# Substitutions in a minibinder against a DUF2218 protein

The target was a DUF2218 domain-containing protein from unclassified Roseateles.

Target sequence: MLKSQASVATPMAEQFLFKLAKHFAKKIPVQQESHQAQLRFEFGDCRMSIAGEGESLALVFDCETPDAATQQRLHWVLDAHLELLTRREPLRPVWRALES

Starting minibinder: MSERDRRRRRRRNRIAASSVRRLLRRARSPDERRIAERLYREAMRLLRQASDGEASSEALEEAGNLIRLIIFLLD

All structures and binding effects were computed rather than measured.

## 1. R38N, E61H, L69N

Together, R38N, E61H and L69N were predicted to reduce affinity relative to the starting sequence. Binder R38 had formed a salt bridge with target E83, E61 had rested against target A69, and L69 against target W76 and V77. The mutant could not be placed reliably. Losing the charge at 38 or the hydrocarbon at 69 could each have hurt. The start remained the parent sequence.

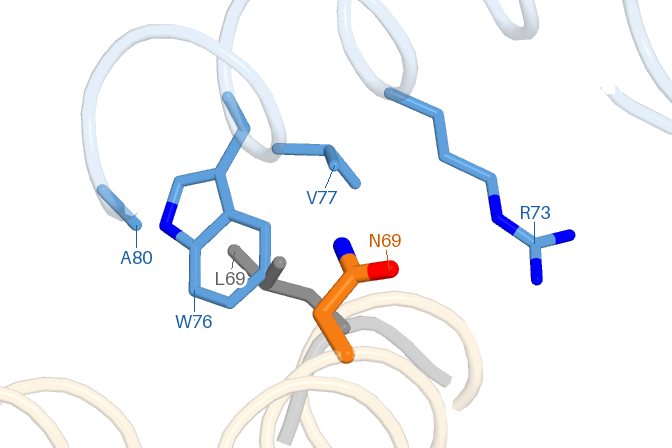
L69N beside target R73, W76, V77 and A80, with the old side chain gray, the new one orange and target residues blue. Only one of the repeated predictions is pictured each time, with dashes for its possible hydrogen bonds; the description keeps to bonds found in a majority of the models.

## 2. L73F

The binder with L73F was predicted to outbind the parent sequence by a wide margin. On binder helix 3, leucine had packed against target H81. Phenylalanine kept that contact and the backbone hydrogen bond to target K27, and also reached target A80 and L84. The larger ring probably covered nonpolar surface that leucine had left open. L73F was carried forward.

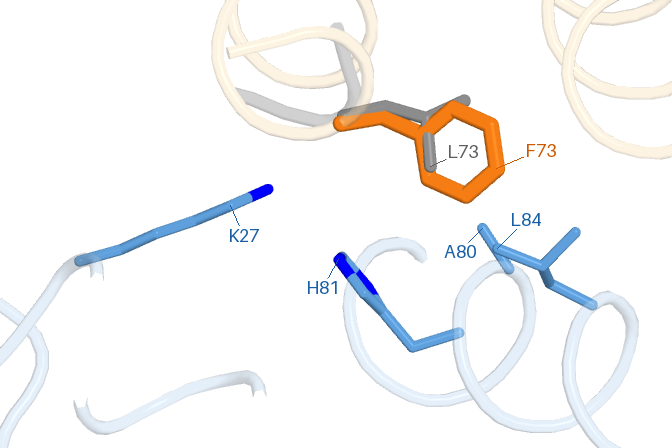
L73F with target K27, A80, H81 and L84.

## 3. E62L

Given E62L, the mutant was expected to surpass the parent sequence in binding. On binder helix 3, glutamate had lain against target Q72 and W76, hydrogen bonding to Q72. Leucine lost the bond but kept both neighbours, and its hydrocarbon plausibly suited the tryptophan ring better. Elsewhere, binder E32 met target L84, binder E61 neared the like-charged target D67, and binder N65 left W76. E62L was kept.

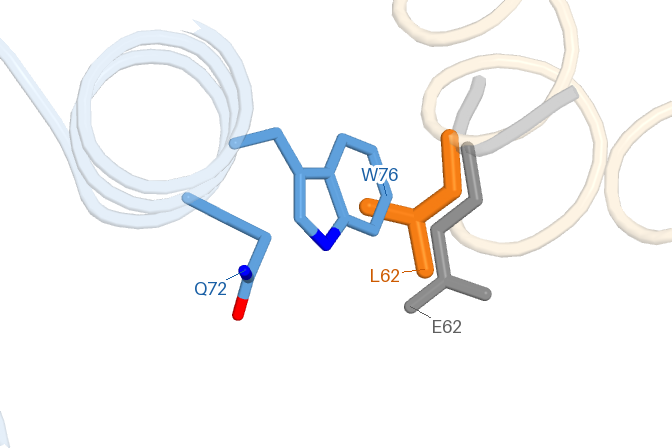
E62L with target Q72 and W76.

## 4. E32F, E61N, D75E

Mutant E32F, E61N, D75E versus the parent sequence: computed to be far worse. Binder E32 had touched target L84, E61 had sat by target A69 and D67, and the terminal D75 had grazed target K27. No dependable binding arrangement emerged, so the loss could not be traced to one substitution. All three were dropped.

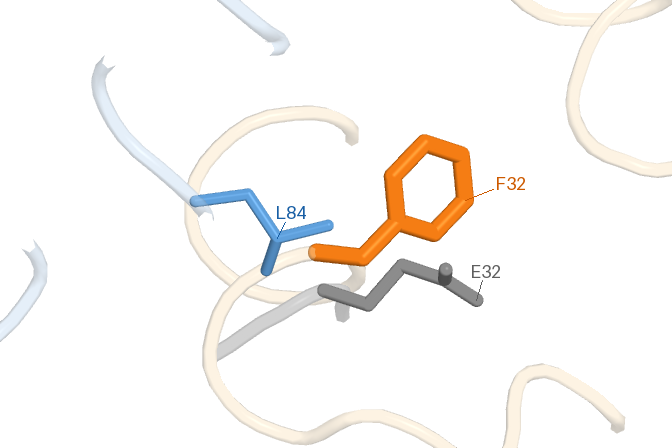
E32F beside target L84, overlaid on the parent's pose.

## 5. R38E, E61D, R68F

The substitutions were R38E, E61D and R68F, and the modelled hold on the target was much looser than the parent's. R38E put a negative charge where the binder had paired with target E83, a likely source of repulsion. R68F removed a positive charge near target R73, but any relief went unseen, as the mutant found no convincing placement. The parent sequence stood.

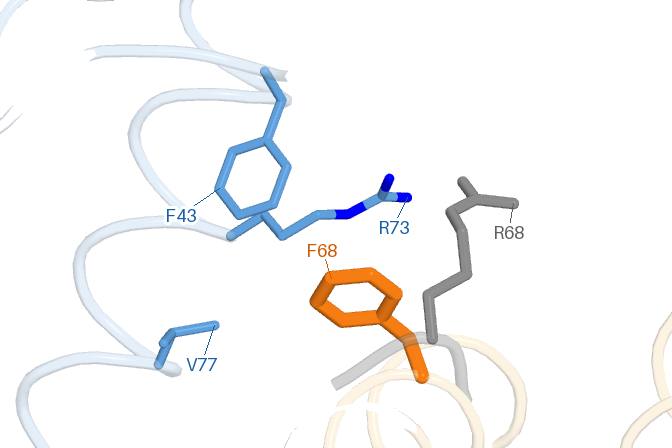
R68F with target F43, R73 and V77.

## 6. S29D, E61A, N65Q

Compared with the parent sequence, S29D, E61A and N65Q were predicted to reduce affinity sharply. Binder N65 had leaned on target R73 and hydrogen bonded to the backbone of target A69. Binder E61 had also touched A69, while loop residue S29 had only brushed target L84. Longer glutamine may have missed the hydrogen bond, but the mutant's geometry was too uncertain to tell. It was set aside.

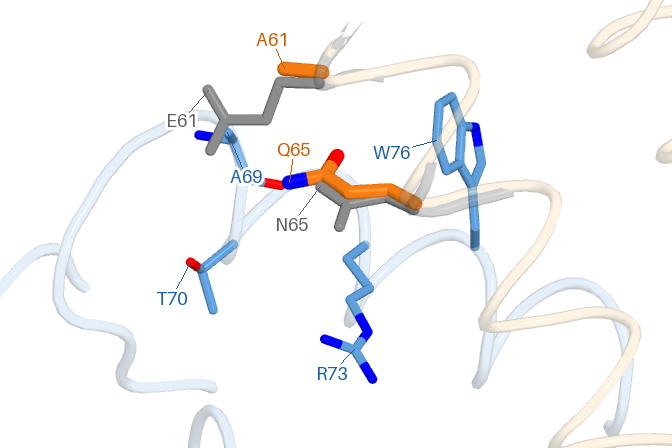
N65Q and E61A near target A69, T70, R73 and W76, overlaid on the parent's pose.

## 7. R38H

The binder with R38H was predicted to underperform the parent sequence badly. Arginine had reached from binder helix 2 to form a salt bridge with target E83, whereas histidine is shorter and mostly uncharged at neutral pH. As with the asparagine and glutamate mutants here, no reliable complex resulted, suggesting that the salt bridge helped anchor the binder. R38 was retained.

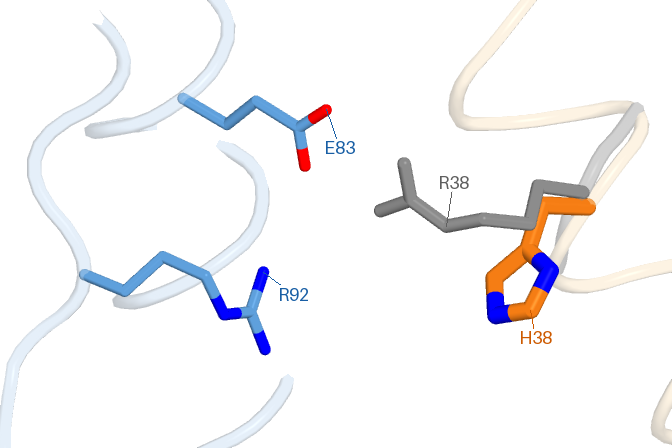
R38H near target E83 and R92, overlaid on the parent's pose.

## 8. D52S

Given D52S, the mutant was expected to roughly equal the parent sequence in binding. Neither side chain at this site on binder helix 2 touched the target consistently, which fitted the neutral result. Binder E61 no longer lay near target D67, without evident benefit. D52S was not adopted.

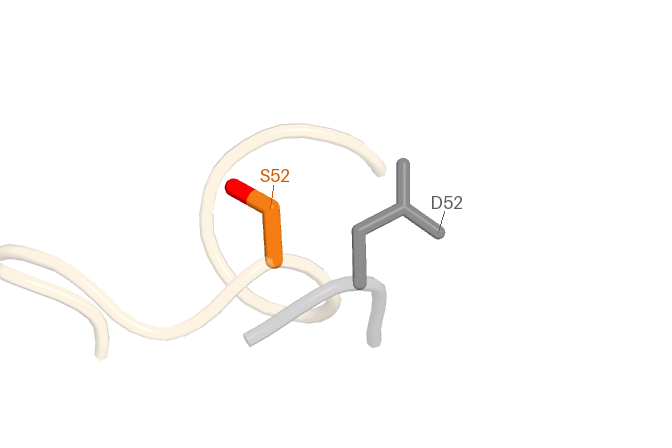
D52S, with no target residue close enough to be drawn.

## 9. L69I

Mutant L69I versus the parent sequence: predicted to be far worse. On binder helix 3, leucine had packed against target W76 and V77. Isoleucine kept both and added target R73, so the contacts did not explain the loss. Its branch next to the backbone may have held the same bulk at an awkward angle. The parent sequence was unchanged.

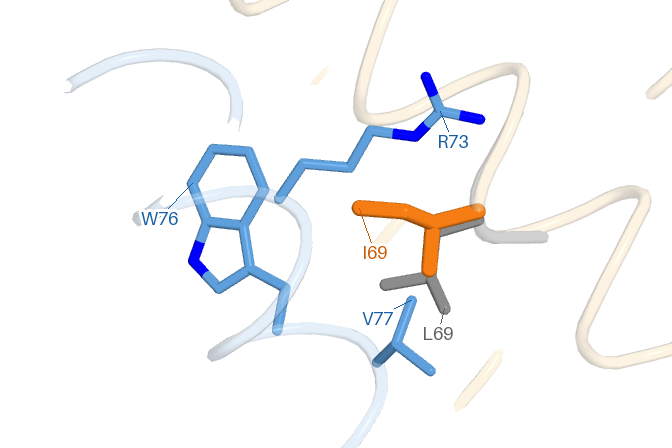
L69I with target R73, W76 and V77.

## 10. L66I

The substitution was L66I, and the computed hold on the target was far looser than the parent's. Binder L66, on helix 3, had lain against target W76, while the mutant had no well-defined position on the target. Since the two side chains share size and hydrophobicity, shape or isoleucine's weaker preference for helices was the likelier cause. L66 stayed.

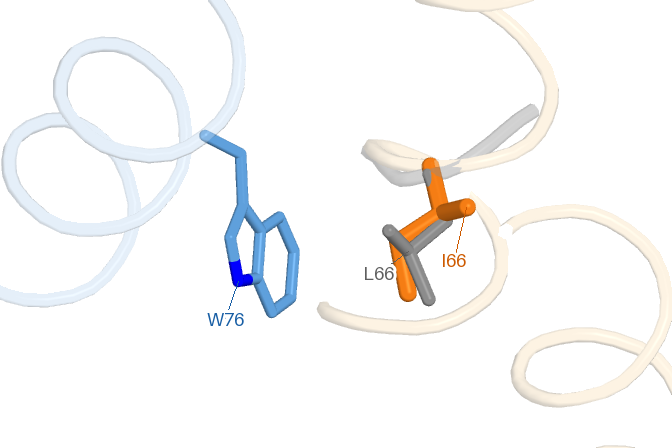
L66I beside target W76, overlaid on the parent's pose.

## 11. E32K, L69V, L74I

Relative to the parent sequence, E32K, L69V and L74I were predicted to enhance affinity. Binder K32 touched target L84 as glutamate had, and V69 kept target W76 and V77 while adding R73. Binder position 74 made no lasting contact before or after. Binder R28 also ceased to sit near the like-charged target K27. Reduced repulsion or a smaller residue at 69 may have helped, but no substitution was isolated. All three entered the parent sequence.

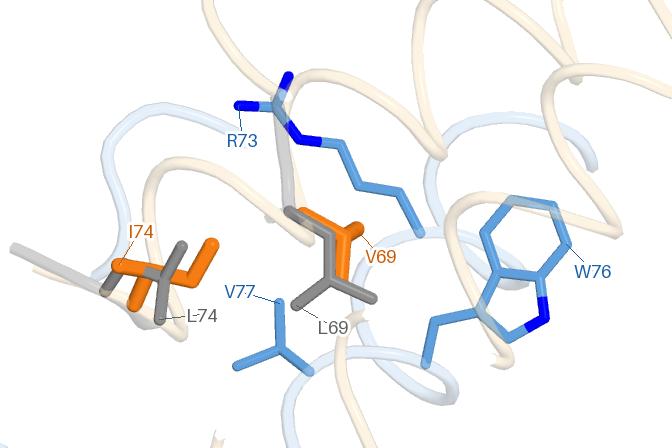
L69V and L74I, shown with target R73, W76 and V77.

## 12. R12A, Y40H, V69A

The binder with R12A, Y40H and V69A approximately matched the parent sequence in predicted binding. Binder positions 12 and 40 had no consistent target partners in either form. A69 of the binder only skimmed target R73, W76 and V77, where valine had packed, suggesting that filling this space was not essential. The mutant was not carried forward.

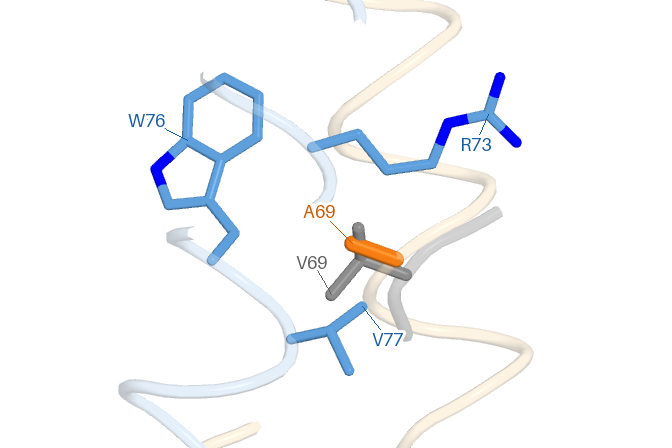
V69A with target R73, W76 and V77.

## 13. I35E, L66F, F72R

Given I35E, L66F and F72R, the mutant was expected to fall far short of the parent sequence in binding. Binder F72 had nestled among target F24, K27, I28, F41, V77 and H81. Binder I35 had covered target A80, E83 and L84, and L66 had met target W76. No credible complex remained. Putting charges into largely nonpolar sites was probably costly, though the bulkier residue at 66 could also have contributed. None was kept.

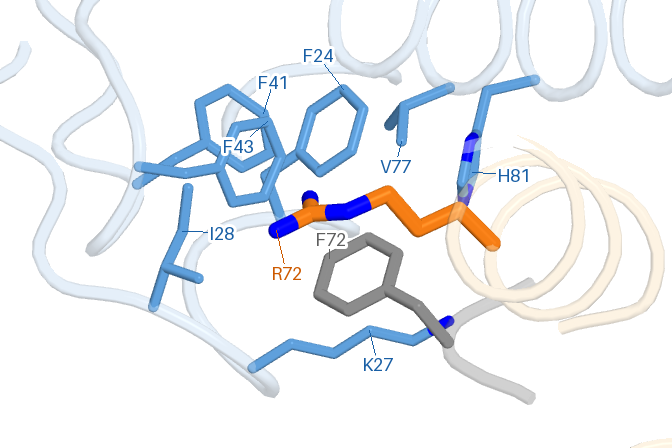
F72R among target F24, K27, I28, F41, F43, V77 and H81, overlaid on the parent's pose.

## 14. N13L, S29D, N65E

Mutant N13L, S29D, N65E versus the parent sequence: computed to be better. Binder E65 gave up asparagine's hydrogen bond to the backbone of target A69, but packed against target A69 and R73 and formed a salt bridge with R73. Binder D29 lightly touched target L84, and position 13 stayed off the interface. The new charge pair was the most plausible explanation, although N65E was not tested alone. This mutant became the parent sequence.

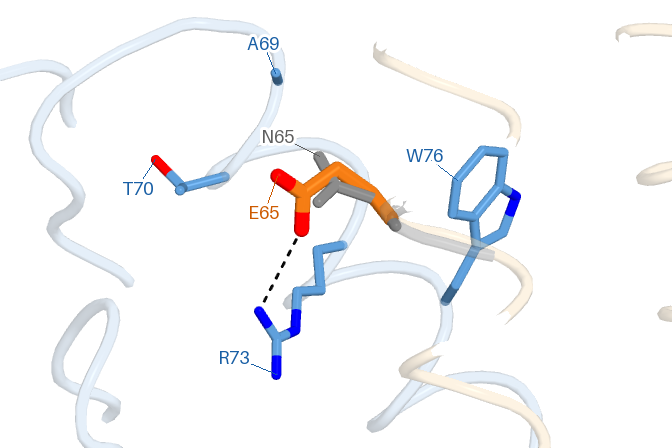
N65E with target A69, T70, R73 and W76.

## 15. I35A, L62Y, L66E

Against the parent sequence, I35A, L62Y and L66E were predicted to reduce affinity greatly. I35A trimmed the side chain that had covered target A80, E83 and L84. Binder L62 and L66, both against target W76, became a bulky ring and an acid. The binding geometry was left unresolved, and disrupted nonpolar packing at any of these sites could have been responsible. The mutant was discarded.

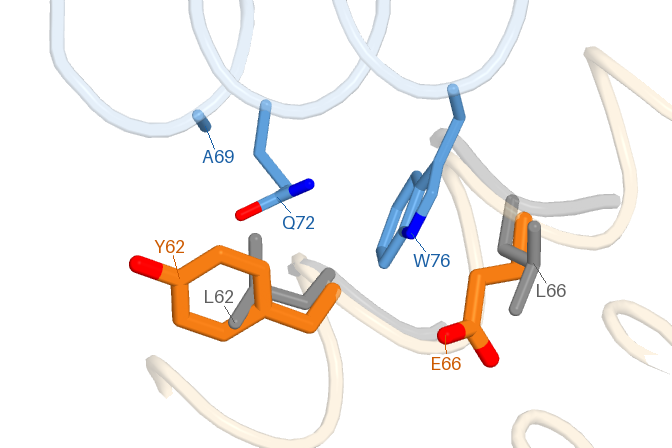
L62Y and L66E near target A69, Q72 and W76, overlaid on the parent's pose.

## 16. V69I

The binder with V69I substantially underperformed the parent sequence in modelled binding. Both residues touched target R73, W76 and V77, so the contacts again offered no explanation. Valine also branches next to the backbone and leucine is as large as isoleucine, yet both had been tolerated. The combination of branching and size may have been the obstacle. V69 was retained.

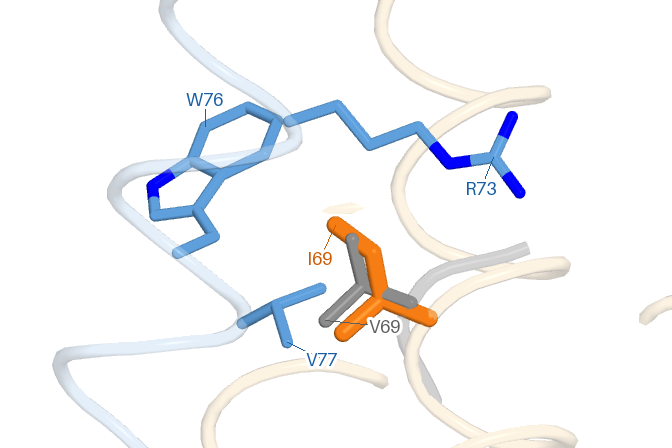
V69I with target R73, W76 and V77.

## 17. K32V

The substitution was K32V, and the predicted hold on the target was much looser than the parent's. Lysine, early in binder helix 2, had rested on target L84, while the valine mutant could not be positioned with confidence. Valine may have lacked the reach, flexibility or helix preference shared by lysine and glutamate. K32 stayed.

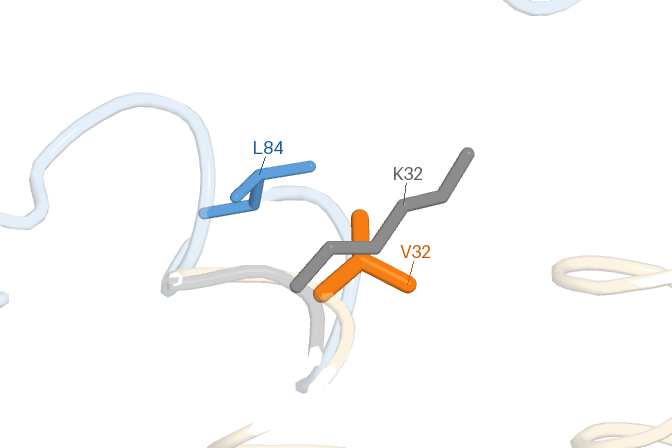
K32V beside target L84, overlaid on the parent's pose.

## Final design

Mutant 14 was the best overall and was predicted to bind far better than the start. It carried N13L, S29D, E32K, E62L, N65E, L69V, L73F and L74I.

Final sequence: MSERDRRRRRRRLRIAASSVRRLLRRARDPDKRRIAERLYREAMRLLRQASDGEASSEALELAGELIRVIIFFID

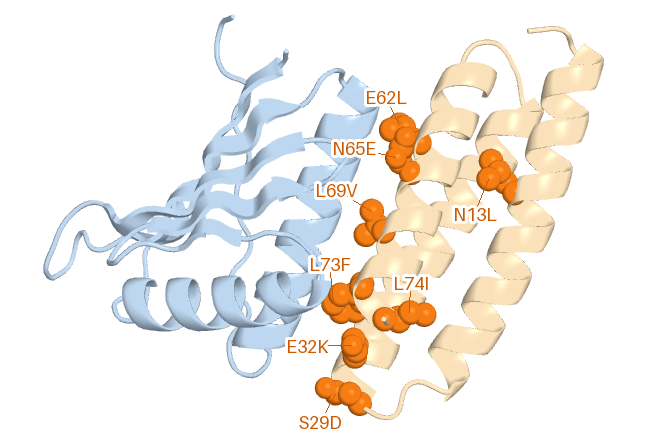
The whole final complex, with the target pale blue, the binder pale orange and side chains that differ from the start as orange spheres.

## What the predictions favored

The predictions favored a nonpolar face on binder helix 3. F72 occupied the pocket around target F24, I28 and F41, and F73, the clearest single gain, covered target A80, H81 and L84. Both made backbone hydrogen bonds to target K27. Leucines at binder 62 and 66 suited target W76, while binder 69 accepted valine, leucine or alanine. From helix 2, I35 extended the nonpolar surface.

Long charged side chains were favored around this core: binder R34 and R38 against target E83, D31 against target R87, E65 against target R73, and K32 alongside target L84. Binder D31 and R34 were never varied, so their value was inferred from contacts alone.

The predictions argued most directly against isoleucine at binder 66 or 69, histidine at 38 and valine at 32. Charges at binder 35, 66 or 72 also appeared unfavorable, though only in combined mutants. Beside target W76, side-chain shape seemed to matter as well as hydrophobicity.